# Substitutions in a minibinder for coenzyme PQQ synthesis protein D

The target is coenzyme PQQ synthesis protein D from a BD1-7 clade bacterium.

Target sequence: MLDLNTTVERNPSQLDCELDGEFVLMCTETGKYFKLDQVSALIWQLLETPQTGLAISSKMQESYDVTEAQCNQEVLRFLTQLADKQFINIT

Starting binder: NPSNNGESEEGMSEVDPKNPDSATVREAVRRPHSMHLARKLYAADPGKYPSLEALFEILLAEAFAAERRARGQ

The two are predicted to dock like this:
């Protein structure tokens, strides 16, 4: 069960590429490619090392003028998407 | 920001590799595609190539060369 105290990390079986600020992820099981928007790309960059959702939310609040509650909700939503598509593992 | 309701696309959108949004996205797809193929070929015959990285570079170079030929060189 994923919550903000859960540590997550990138799934090394999946692939990604960044070029000129564009981020593309590839799910190797389905062959599908996904492009990240600006906010999601920042979250993905933070996951170069394992992070809790709270650590990610704290970093995102430094970059965006949002409340803690809003940021926590958005971070958890996106991490859940990444987990559902197998781009991250829970540890 | 008040417009984060029902029209959002979850922060990621599926890319059609045959019709990428831009030249940058087309190039960004090429590297994961070549690495995925390299992983499959290397696993199928580990002794044929000196390393996964060497195979990846070969496949990436071939993708660029094939693209130049298709462009009418």
């Amino acid at each position: 069960m994923l919550d903000l105290n859960t540590t997550v990390e990138r799934n090394p079986s999946q692939l990604d590429c960044e070029l000129d600020g564009e981020f593309v992820l590839m799910c190797t099981e389905t062959g599908k490619y996904f492009k990240l928007d600006q906010v999601s790309a920042l979250i993905w960059q933070l996951l170069e090392t394992p992070q809790t959702g709270l650590a990610i939310s704290s970093k995102m609040q430094e970059s965006y003028d949002v409340t803690e509650a809003q940021c926590n909700q958005e971070v958890l939503r996106f991490l859940t998407q990444l987990a559902d598509k197998q781009f991250i593992n829970i540890t | 920001n008040p417009s984060n309701n029902g029209e959002s696309e979850e922060g990621m959108s599926e890319v059609d590799p045959k019709n990428p949004d831009s030249a940058t996205v087309r190039e960004a797809v090429r590297r994961p595609h070549s690495m995925h193929l390299a992983r499959k070929l290397y696993a199928a015959d580990p002794g044929k190539y000196p390393s996964l990285e060497a195979l990846f570079e070969i496949l990436l170079a071939e993708a660029f060369a094939a693209e130049r030929r298709a462009r009418g060189q």

All structures and binding effects here are computed predictions and should not be taken as experimental results.

## The binder's first helix and the target's strands

The first mutant changes serine 3 to asparagine, threonine 24 to isoleucine and proline 32 to leucine. Ser3 has no lasting contact. In the binder's first helix, Thr24 touches the target's Leu19 and Glu22, and Pro32 its Leu15, Cys17, Met26 and Tyr33.

With these installed, the design is predicted to be a far superior binder, and it becomes the incumbent. Ile24 adds the target's Asp20, while Leu32 adds Asp16 and Val24. Leucine probably fills this largely nonpolar patch better and suits a helix better than proline, though no substitution is tested alone.

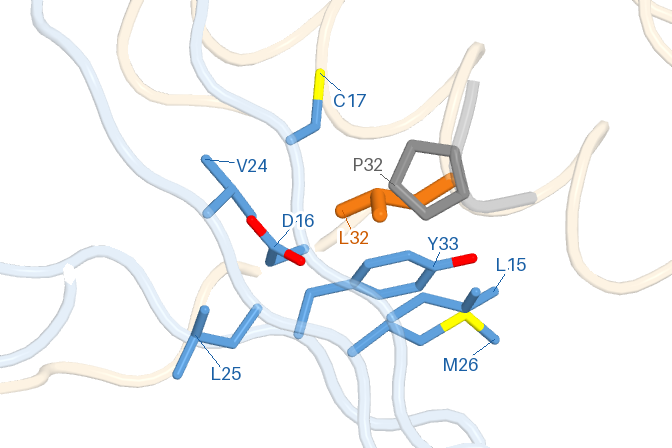
Proline 32 to leucine near the target's Leu15, Cys17, Val24, Met26 and Tyr33, with the old side chain gray, the new one orange and target residues blue. Each close-up shows one of several predicted models, with close polar atoms joined by dashes; the discussion ignores those that don't recur across predictions.

Next come asparagine 5 to glutamate, glutamate 14 to histidine and leucine 32 to tryptophan. Asn5 is free of the target, Glu14 in the binder's strand lies against the target's Lys32 and Phe34, and Leu32 occupies the nonpolar patch.

Next to the incumbent, this mutant is predicted to bind far worse. The binder shifts, His14 loses the target's Phe34, and Trp32 gives up Cys17, Val24 and Met26 despite a new hydrogen bond to the Cys27 backbone. Tryptophan is probably too bulky here.

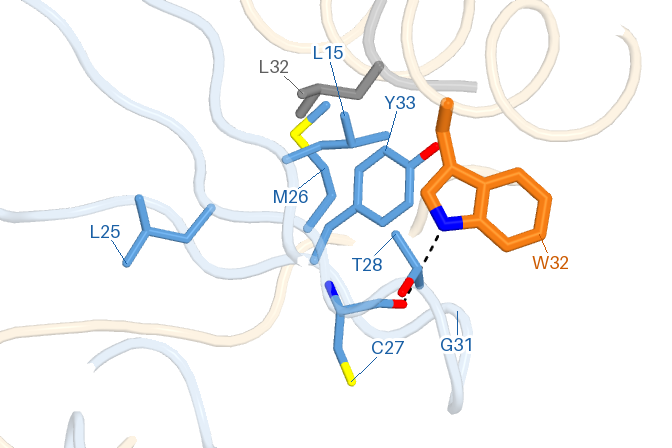
Leucine 32 to tryptophan, with the target's Leu15, Met26, Cys27, Gly31 and Tyr33.

## The binder's strand and its flanks

Methionine 12 to leucine is combined with valine 15 to isoleucine and histidine 33 to arginine. Met12 nestles among the target's Phe34, Leu36, Gln81, Lys85 and Phe87. Val15 forms a backbone hydrogen bond with the target's Tyr33 and touches Tyr33, Phe34 and Lys35; His33 only grazes Tyr33.

Think of this set as neutral for predicted binding. Leu12 trades the target's Phe87 for Leu82, Ile15 adds Val24, and Arg33 stays peripheral. Similar aliphatic side chains appear able to do the same work.

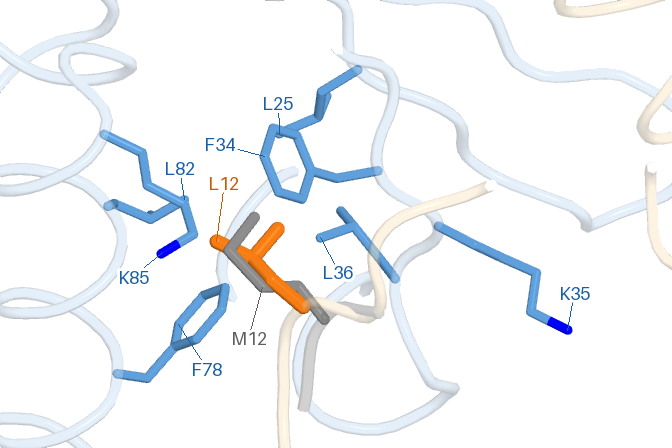
Methionine 12 to leucine, with the target's Phe34, Leu36, Phe78, Leu82 and Lys85.

Proline 2 to alanine, asparagine 4 to lysine and alanine 44 to glutamate alter the binder's N-terminal loop and first helix at positions without lasting target contact.

Under these substitutions, the modelled interface becomes neither stronger nor weaker. The new residues also stay clear of the target, which likely explains the indifference.

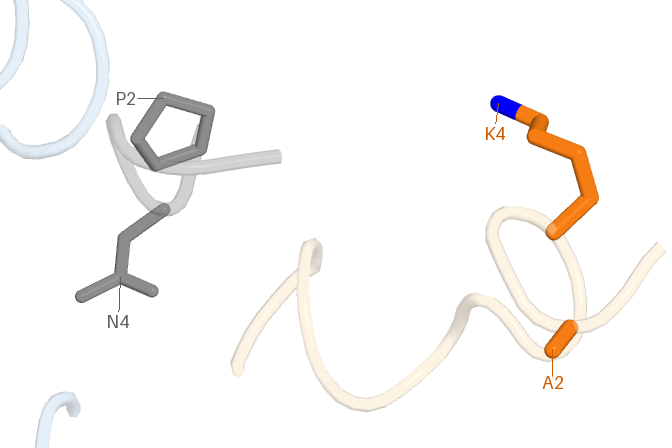
Proline 2 to alanine and asparagine 4 to lysine, with the old binder overlaid on the new pose and no target residue close enough to draw.

Another mutant carries glutamate 9 to proline, isoleucine 24 to threonine and phenylalanine 64 to aspartate. Glu9, in a loop, hydrogen bonds to the target's Gln81 and forms a salt bridge with Lys85. Ile24 touches the target's Leu19, Asp20 and Glu22, while Phe64 lies outside the interface.

With all three installed, the design is expected to be a roughly equivalent binder. Pro9 forfeits those polar bonds and Thr24 loses the target's Asp20, so these contacts look dispensable. Restoring threonine with little effect also points to Leu32 as the main source of the first gain.

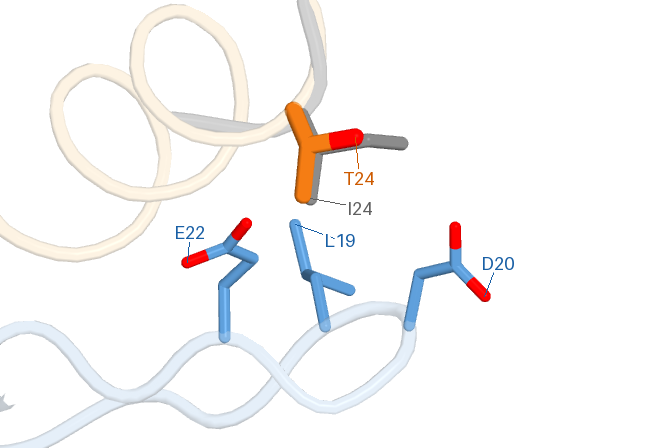
Isoleucine 24 to threonine, with the target's Leu19, Asp20 and Glu22.

The next substitutions are aspartate 21 to glutamate, arginine 31 to glutamine and arginine 39 to leucine. Asp21 brushes the target's Lys35, and Arg31 rests on Cys17 and Leu19. Arg39 touches the target's Leu15 and hydrogen bonds to the backbone of Pro12 and Ser13.

Compared with the incumbent, this mutant binds about equally well in the prediction. Glu21 settles against the target's Lys35, Gln31 keeps its partners, and Leu39 retains only Leu15. Arginine's hydrogen bonds, probably exposed to competing water, seem to add little.

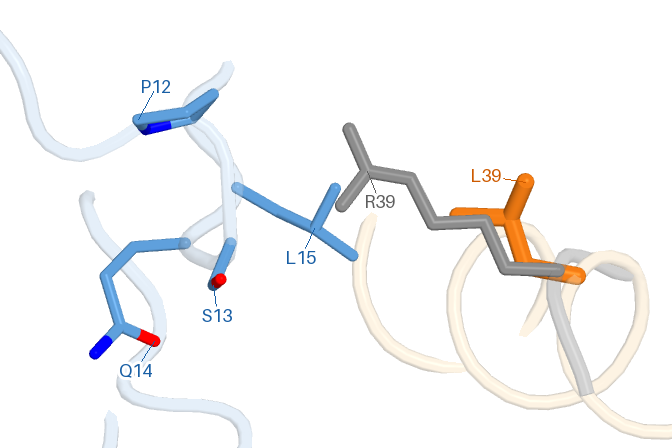
Arginine 39 to leucine, with the target's Pro12, Ser13, Gln14 and Leu15.

Serine 13 to alanine comes with valine 15 to leucine and valine 29 to isoleucine. Ser13 pairs its backbone with the target's Lys35, Val15 does so with Tyr33, and Val29 touches Tyr33 from the helix.

These count as neutral substitutions for computed binding. All those contacts survive, and Leu15 of the binder also reaches the target's Val24. Backbone pairing needs no serine hydroxyl, and the slightly larger aliphatic groups apparently fit.

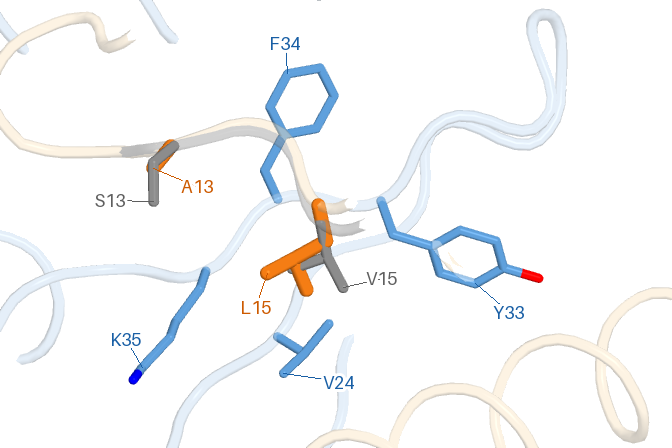
Valine 15 to leucine and serine 13 to alanine, with the target's Val24, Tyr33, Phe34 and Lys35.

Now take methionine 12 to glutamate, valine 15 to leucine and histidine 36 to tryptophan. Met12 sits in the pocket by the target's Phe34 and Leu36, Val15 beside Tyr33, and His36 against Met26 and Thr28.

Under this combination, the interface is predicted to weaken. The new leucine and tryptophan preserve their contacts, but Glu12 abandons the pocket for a salt bridge with the target's Lys85. That charge pair probably cannot repay the lost hydrophobic burial.

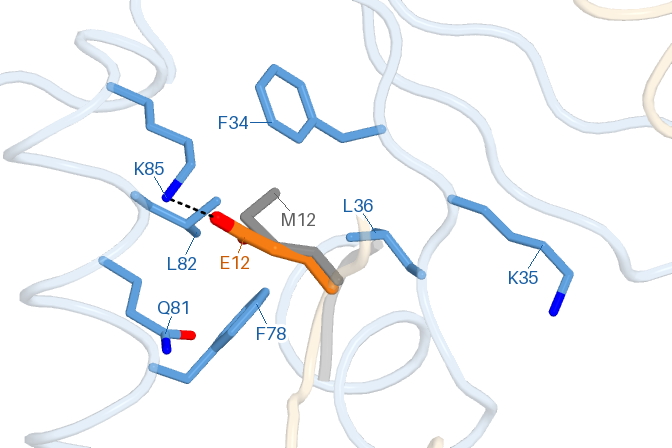
Methionine 12 to glutamate, with the target's Phe34, Leu36, Phe78, Leu82 and Lys85.

## The target's acidic loop and Tyr33

Glutamate 9 to proline returns, with isoleucine 24 to glycine and glutamate 27 to arginine. Glu9 bonds to the target's Gln81 and Lys85, Ile24 covers Leu19, Asp20 and Glu22, and Glu27 touches Leu19.

With these in place, the model gives a roughly equivalent binder. Pro9 again drops the polar bonds and Gly24 hardly meets the target, while Arg27 forms a salt bridge with its Asp20. The bridge may offset lost packing, or neither may matter much.

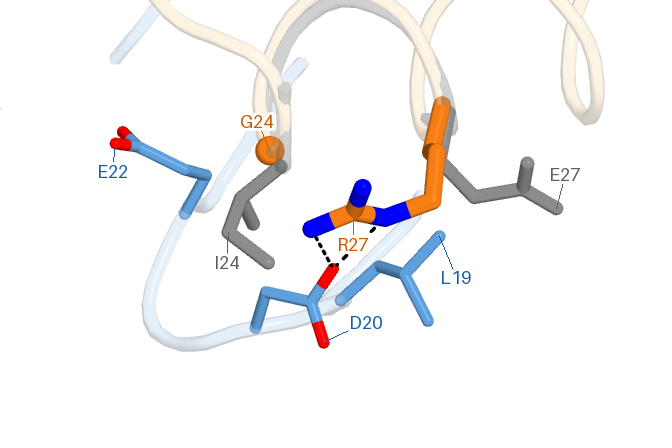
Isoleucine 24 to glycine and glutamate 27 to arginine, with the target's Leu19, Asp20 and Glu22.

The following mutant has glutamate 10 to tyrosine, valine 15 to threonine and glutamate 27 to aspartate. Glu10 has no stable partner, Val15 touches the target's Tyr33, Phe34 and Lys35, and Glu27 its Leu19.

Beside the incumbent, it is expected to bind worse. Tyr10 gains the target's Arg77, but Asp27 nearly loses Leu19, and Thr15 keeps only Tyr33. Threonine has valine's shape, so its polar hydroxyl may be what fits poorly.

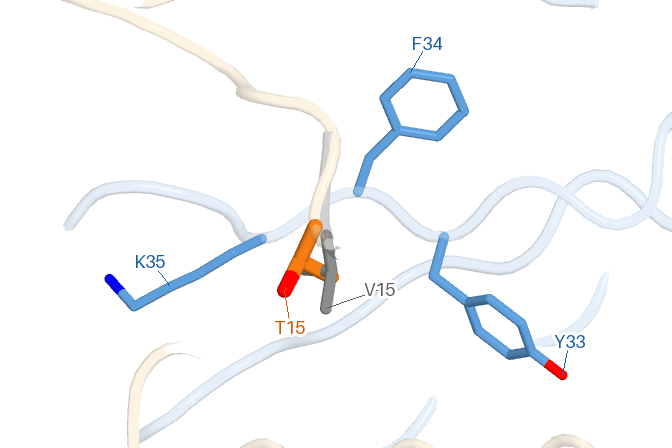
Valine 15 to threonine, with the target's Tyr33, Phe34 and Lys35.

Three helix positions change together: isoleucine 24 to tyrosine, methionine 35 to isoleucine and arginine 39 to isoleucine. Ile24 lies by the target's acidic loop at Asp20. Met35 and Arg39 both touch the target's Leu15, and Arg39 also bonds to the nearby backbone.

Think of this set as a predicted downgrade to binding. Tyr24 hydrogen bonds to the target's Asp20 but leaves Leu19 and Glu22, and both new isoleucines scarcely reach Leu15. Position 39 tolerated leucine, so uncovering the target's Leu15 from both positions is a plausible cost, as is tyrosine's bulk.

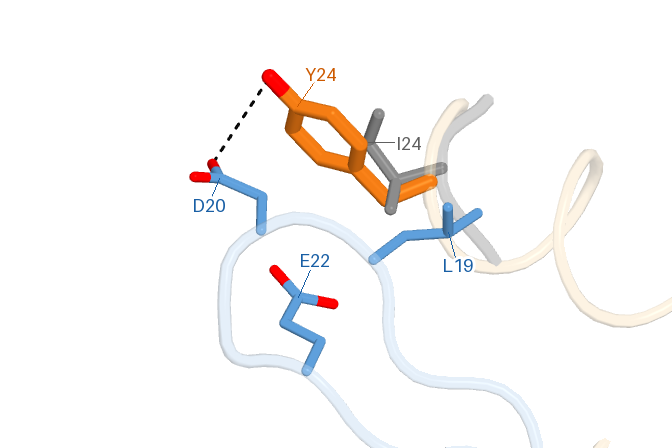
Isoleucine 24 to tyrosine, with the target's Leu19, Asp20 and Glu22.

Glutamate 14 to aspartate is joined by proline 17 to tyrosine and glutamate 27 to lysine. Glu14 spans the target's Lys32 and Phe34, Pro17 leans on Tyr33 from a loop, and Glu27 touches Leu19.

Under these substitutions, the computed interface becomes weaker. Lys27 keeps its contact, but the shorter Asp14 misses the target's Lys32, Tyr17 loses Tyr33, and the binder's Glu9 loses its bonds. Reduced contact with the target's Lys32 and Tyr33 is the likelier cause.

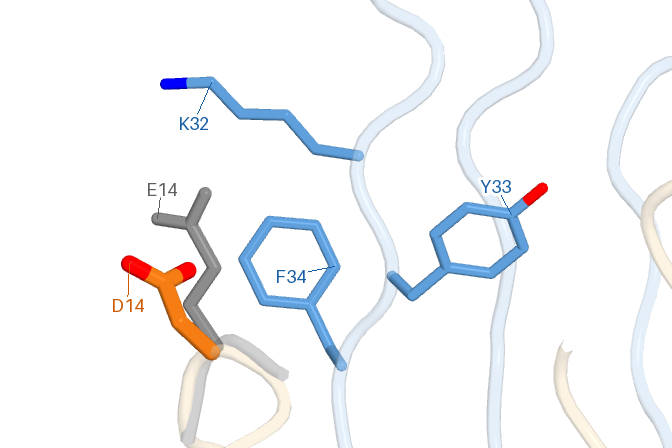
Glutamate 14 to aspartate, with the target's Lys32, Tyr33 and Phe34.

Next are glutamate 9 to glycine, valine 15 to threonine and isoleucine 24 to aspartate. The old residues meet the target at Gln81 and Lys85, at Tyr33 through Lys35, and at Leu19, Asp20 and Glu22, respectively.

With these installed, the design is predicted to be an inferior binder. Gly9 loses the polar bonds, Thr15 again loses the target's Phe34 and Lys35, and Asp24 puts a negative charge near its Asp20. Both lost packing and repulsion could contribute.

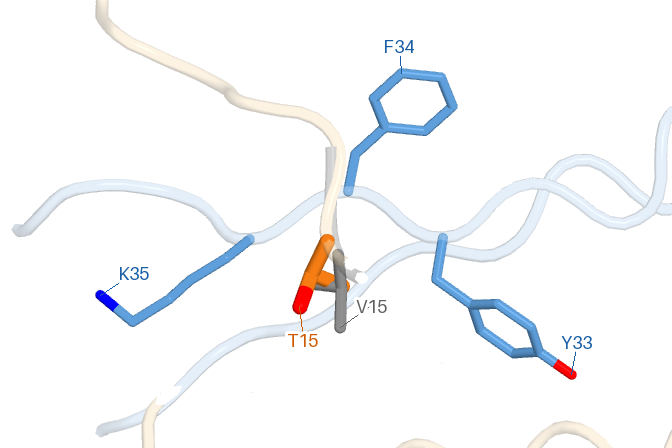
Valine 15 to threonine, with the target's Tyr33, Phe34 and Lys35.

## The pocket and the strand pairing

This mutant combines glutamate 9 to aspartate, methionine 12 to phenylalanine and valine 15 to leucine. Glu9 bonds to the target's Gln81 and Lys85, Met12 fills the adjacent pocket, and Val15 touches Tyr33 through Lys35.

Relative to the incumbent, its modelled binding is worse. Asp9 falls short of its partners, and Phe12 reaches the target's Phe78 and Leu82 while leaving Gln81 and Phe87. The binder's Leu15 loses the target's Phe34, and Pro17 loses Tyr33. Since leucine 15 was tolerated earlier, the rigid ring at 12 may be disturbing the strand.

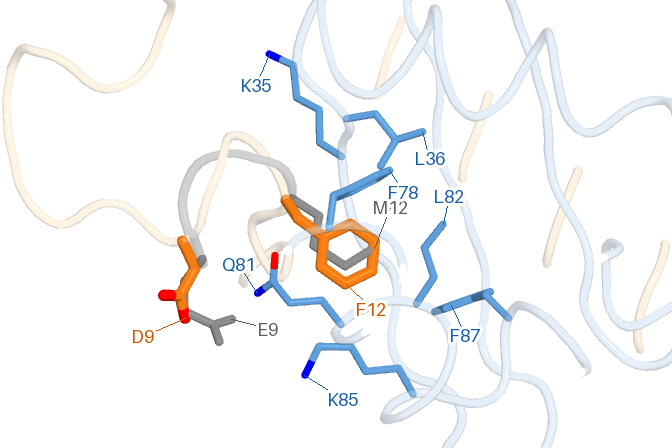
Methionine 12 to phenylalanine and glutamate 9 to aspartate, with the target's Leu36, Phe78, Gln81, Leu82, Lys85 and Phe87.

Glutamate 14 to isoleucine accompanies valine 15 to histidine and arginine 31 to lysine. Glu14 touches the target's Lys32 and Phe34, Val15 pairs with Tyr33, and Arg31 lies over Cys17 and Leu19.

This set amounts to a large downgrade in predicted binding. Ile14 loses the target's Lys32, and Lys31 its Leu19. His15 still hydrogen bonds to the target's Tyr33, but the backbone pairing goes, as do contacts with Phe34 and Lys35. Fraying of the paired strands probably explains much of the drop.

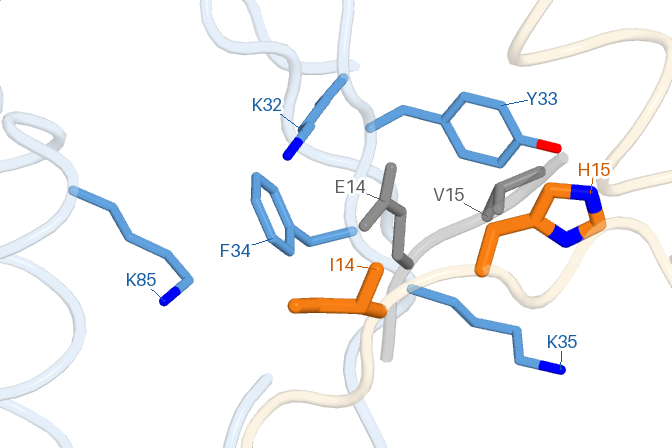
Valine 15 to histidine and glutamate 14 to isoleucine, with the target's Lys32, Tyr33, Phe34 and Lys35.

Consider serine 13 to lysine, histidine 36 to tyrosine and arginine 39 to glutamine. Ser13 pairs with the target's Lys35, His36 touches Met26 and Thr28, and Arg39 meets Pro12, Ser13 and Leu15.

Under these changes, the interface is expected to stay about as strong. Lys13 and Tyr36 keep the old contacts, while Gln39 only skims the target's Leu15. None of the three original side chains seems essential.

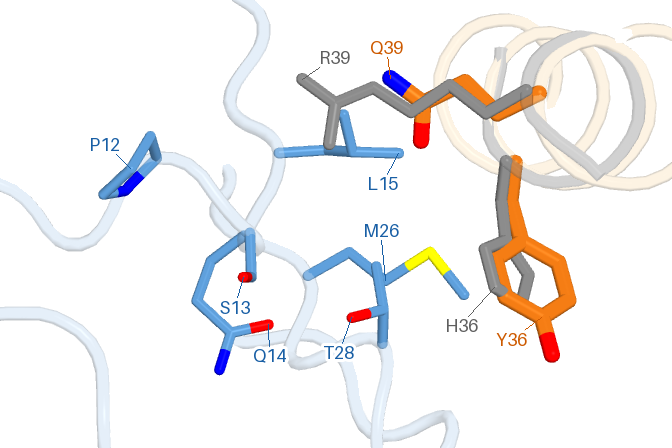
Histidine 36 to tyrosine and arginine 39 to glutamine, with the target's Pro12, Ser13, Leu15, Met26 and Thr28.

## Along the first helix and its loops

Another mutant changes aspartate 21 to proline, arginine 30 to isoleucine and proline 50 to glycine. Asp21, in the loop before the first helix, grazes the target's Lys35; the other two have no lasting contact.

With these installed, the design is predicted to be a superior binder, and it becomes the incumbent. The contacts are essentially unchanged and do not explain the gain. Pro21 might stiffen the loop, but that is conjecture.

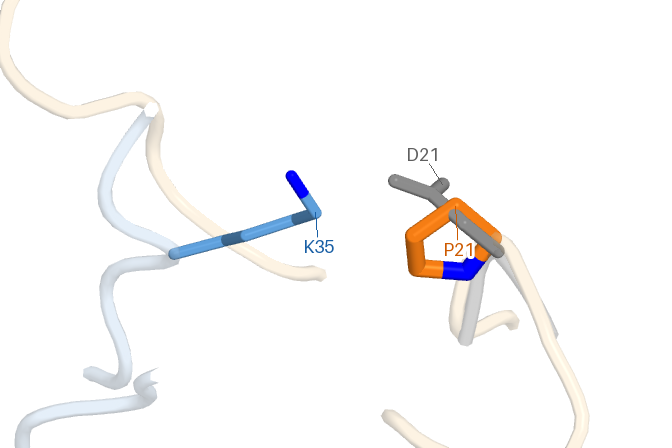
Aspartate 21 to proline, with the target's Lys35.

On this new background come isoleucine 24 to glycine, histidine 36 to aspartate and alanine 54 to aspartate. Ile24 touches the target's Leu19, Asp20 and Glu22, His36 its Met26 and Thr28, and Ala54 lies away in the second helix.

Next to the incumbent, this mutant is computed to bind about equally well. Asp36 keeps its contacts. Gly24 loses most of its own, but the binder's Ser22 and Val25 engage the target's Glu22, perhaps compensating.

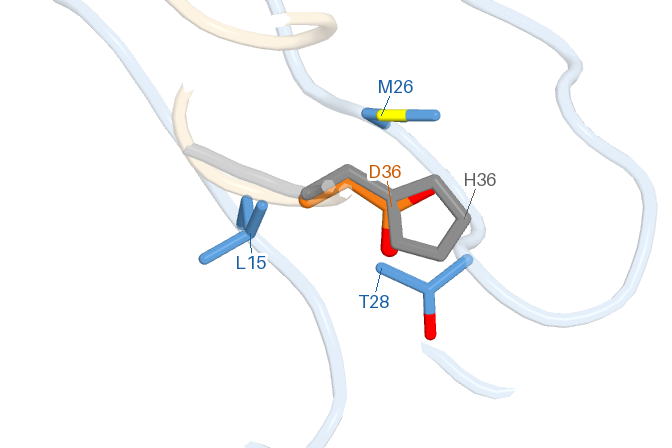
Histidine 36 to aspartate, with the target's Leu15, Met26 and Thr28.

Arginine 31 to leucine, leucine 32 to alanine and methionine 35 to glutamate alter one face of the helix. Arg31 touches the target's Cys17 and Leu19, Leu32 fills the nonpolar patch, and Met35 touches Leu15.

Think of these as a large predicted downgrade to binding. The binder shifts, Leu31 and Glu35 lose contact, and Ala32 retains only the target's Cys17. The helix has probably lost its hydrophobic anchor, though the three effects cannot be separated.

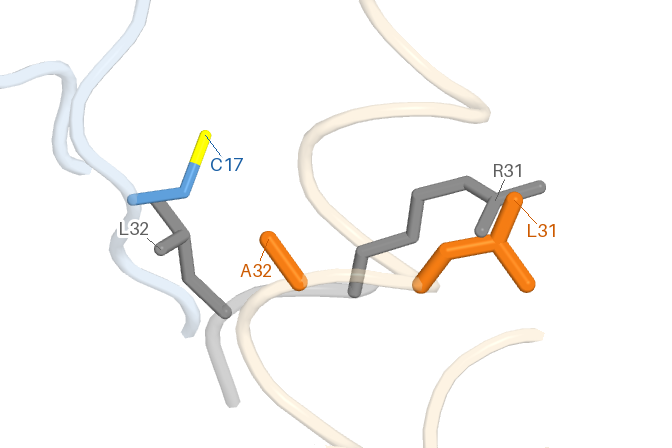
Leucine 32 to alanine and arginine 31 to leucine near the target's Cys17, with the old binder overlaid on the new pose.

## What the target wants

The best design overall carries Asn3, Pro21, Ile24, Ile30, Leu32 and Gly50. It is predicted to bind far better than the starting binder, with a confidently modelled interface.

Final binder: NPNNNGESEEGMSEVDPKNPPSAIVREAVIRLHSMHLARKLYAADPGKYGSLEALFEILLAEAFAAERRARGQ

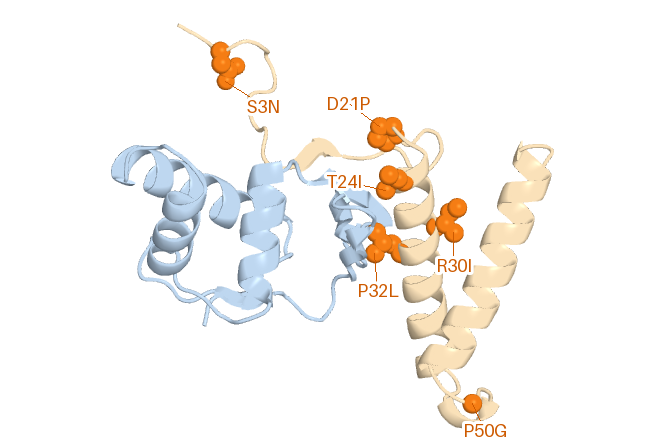
The final complex, with the target pale blue, the binder pale orange and side chains that differ from the start as orange spheres.

The predictions favor a binder that pairs its backbone with the target's Tyr33, Lys35 and Asp37 and lays a helix across the neighboring nonpolar patch. Binder position 32 appears to anchor that helix and is best filled by leucine, with Met35 alongside on the target's Leu15. Position 12 suits methionine or leucine in the pocket by the target's Phe34 and Leu36, and position 15 suits valine, isoleucine or leucine. Glu14 and Pro17 are worth keeping, since every mutant replacing either is predicted to bind worse. Pro21, Ile30 and Gly50 are favored as a group, for reasons the contacts do not reveal.

Binder positions 9, 13, 24, 36 and 39 allow more variety, and new polar bonds do not reliably compensate for lost packing. As inferences from combined substitutions, the predictions argue against tryptophan or alanine at 32, glutamate or phenylalanine at 12, polar residues at 15, and tyrosine or aspartate at 24 beside the target's acidic loop.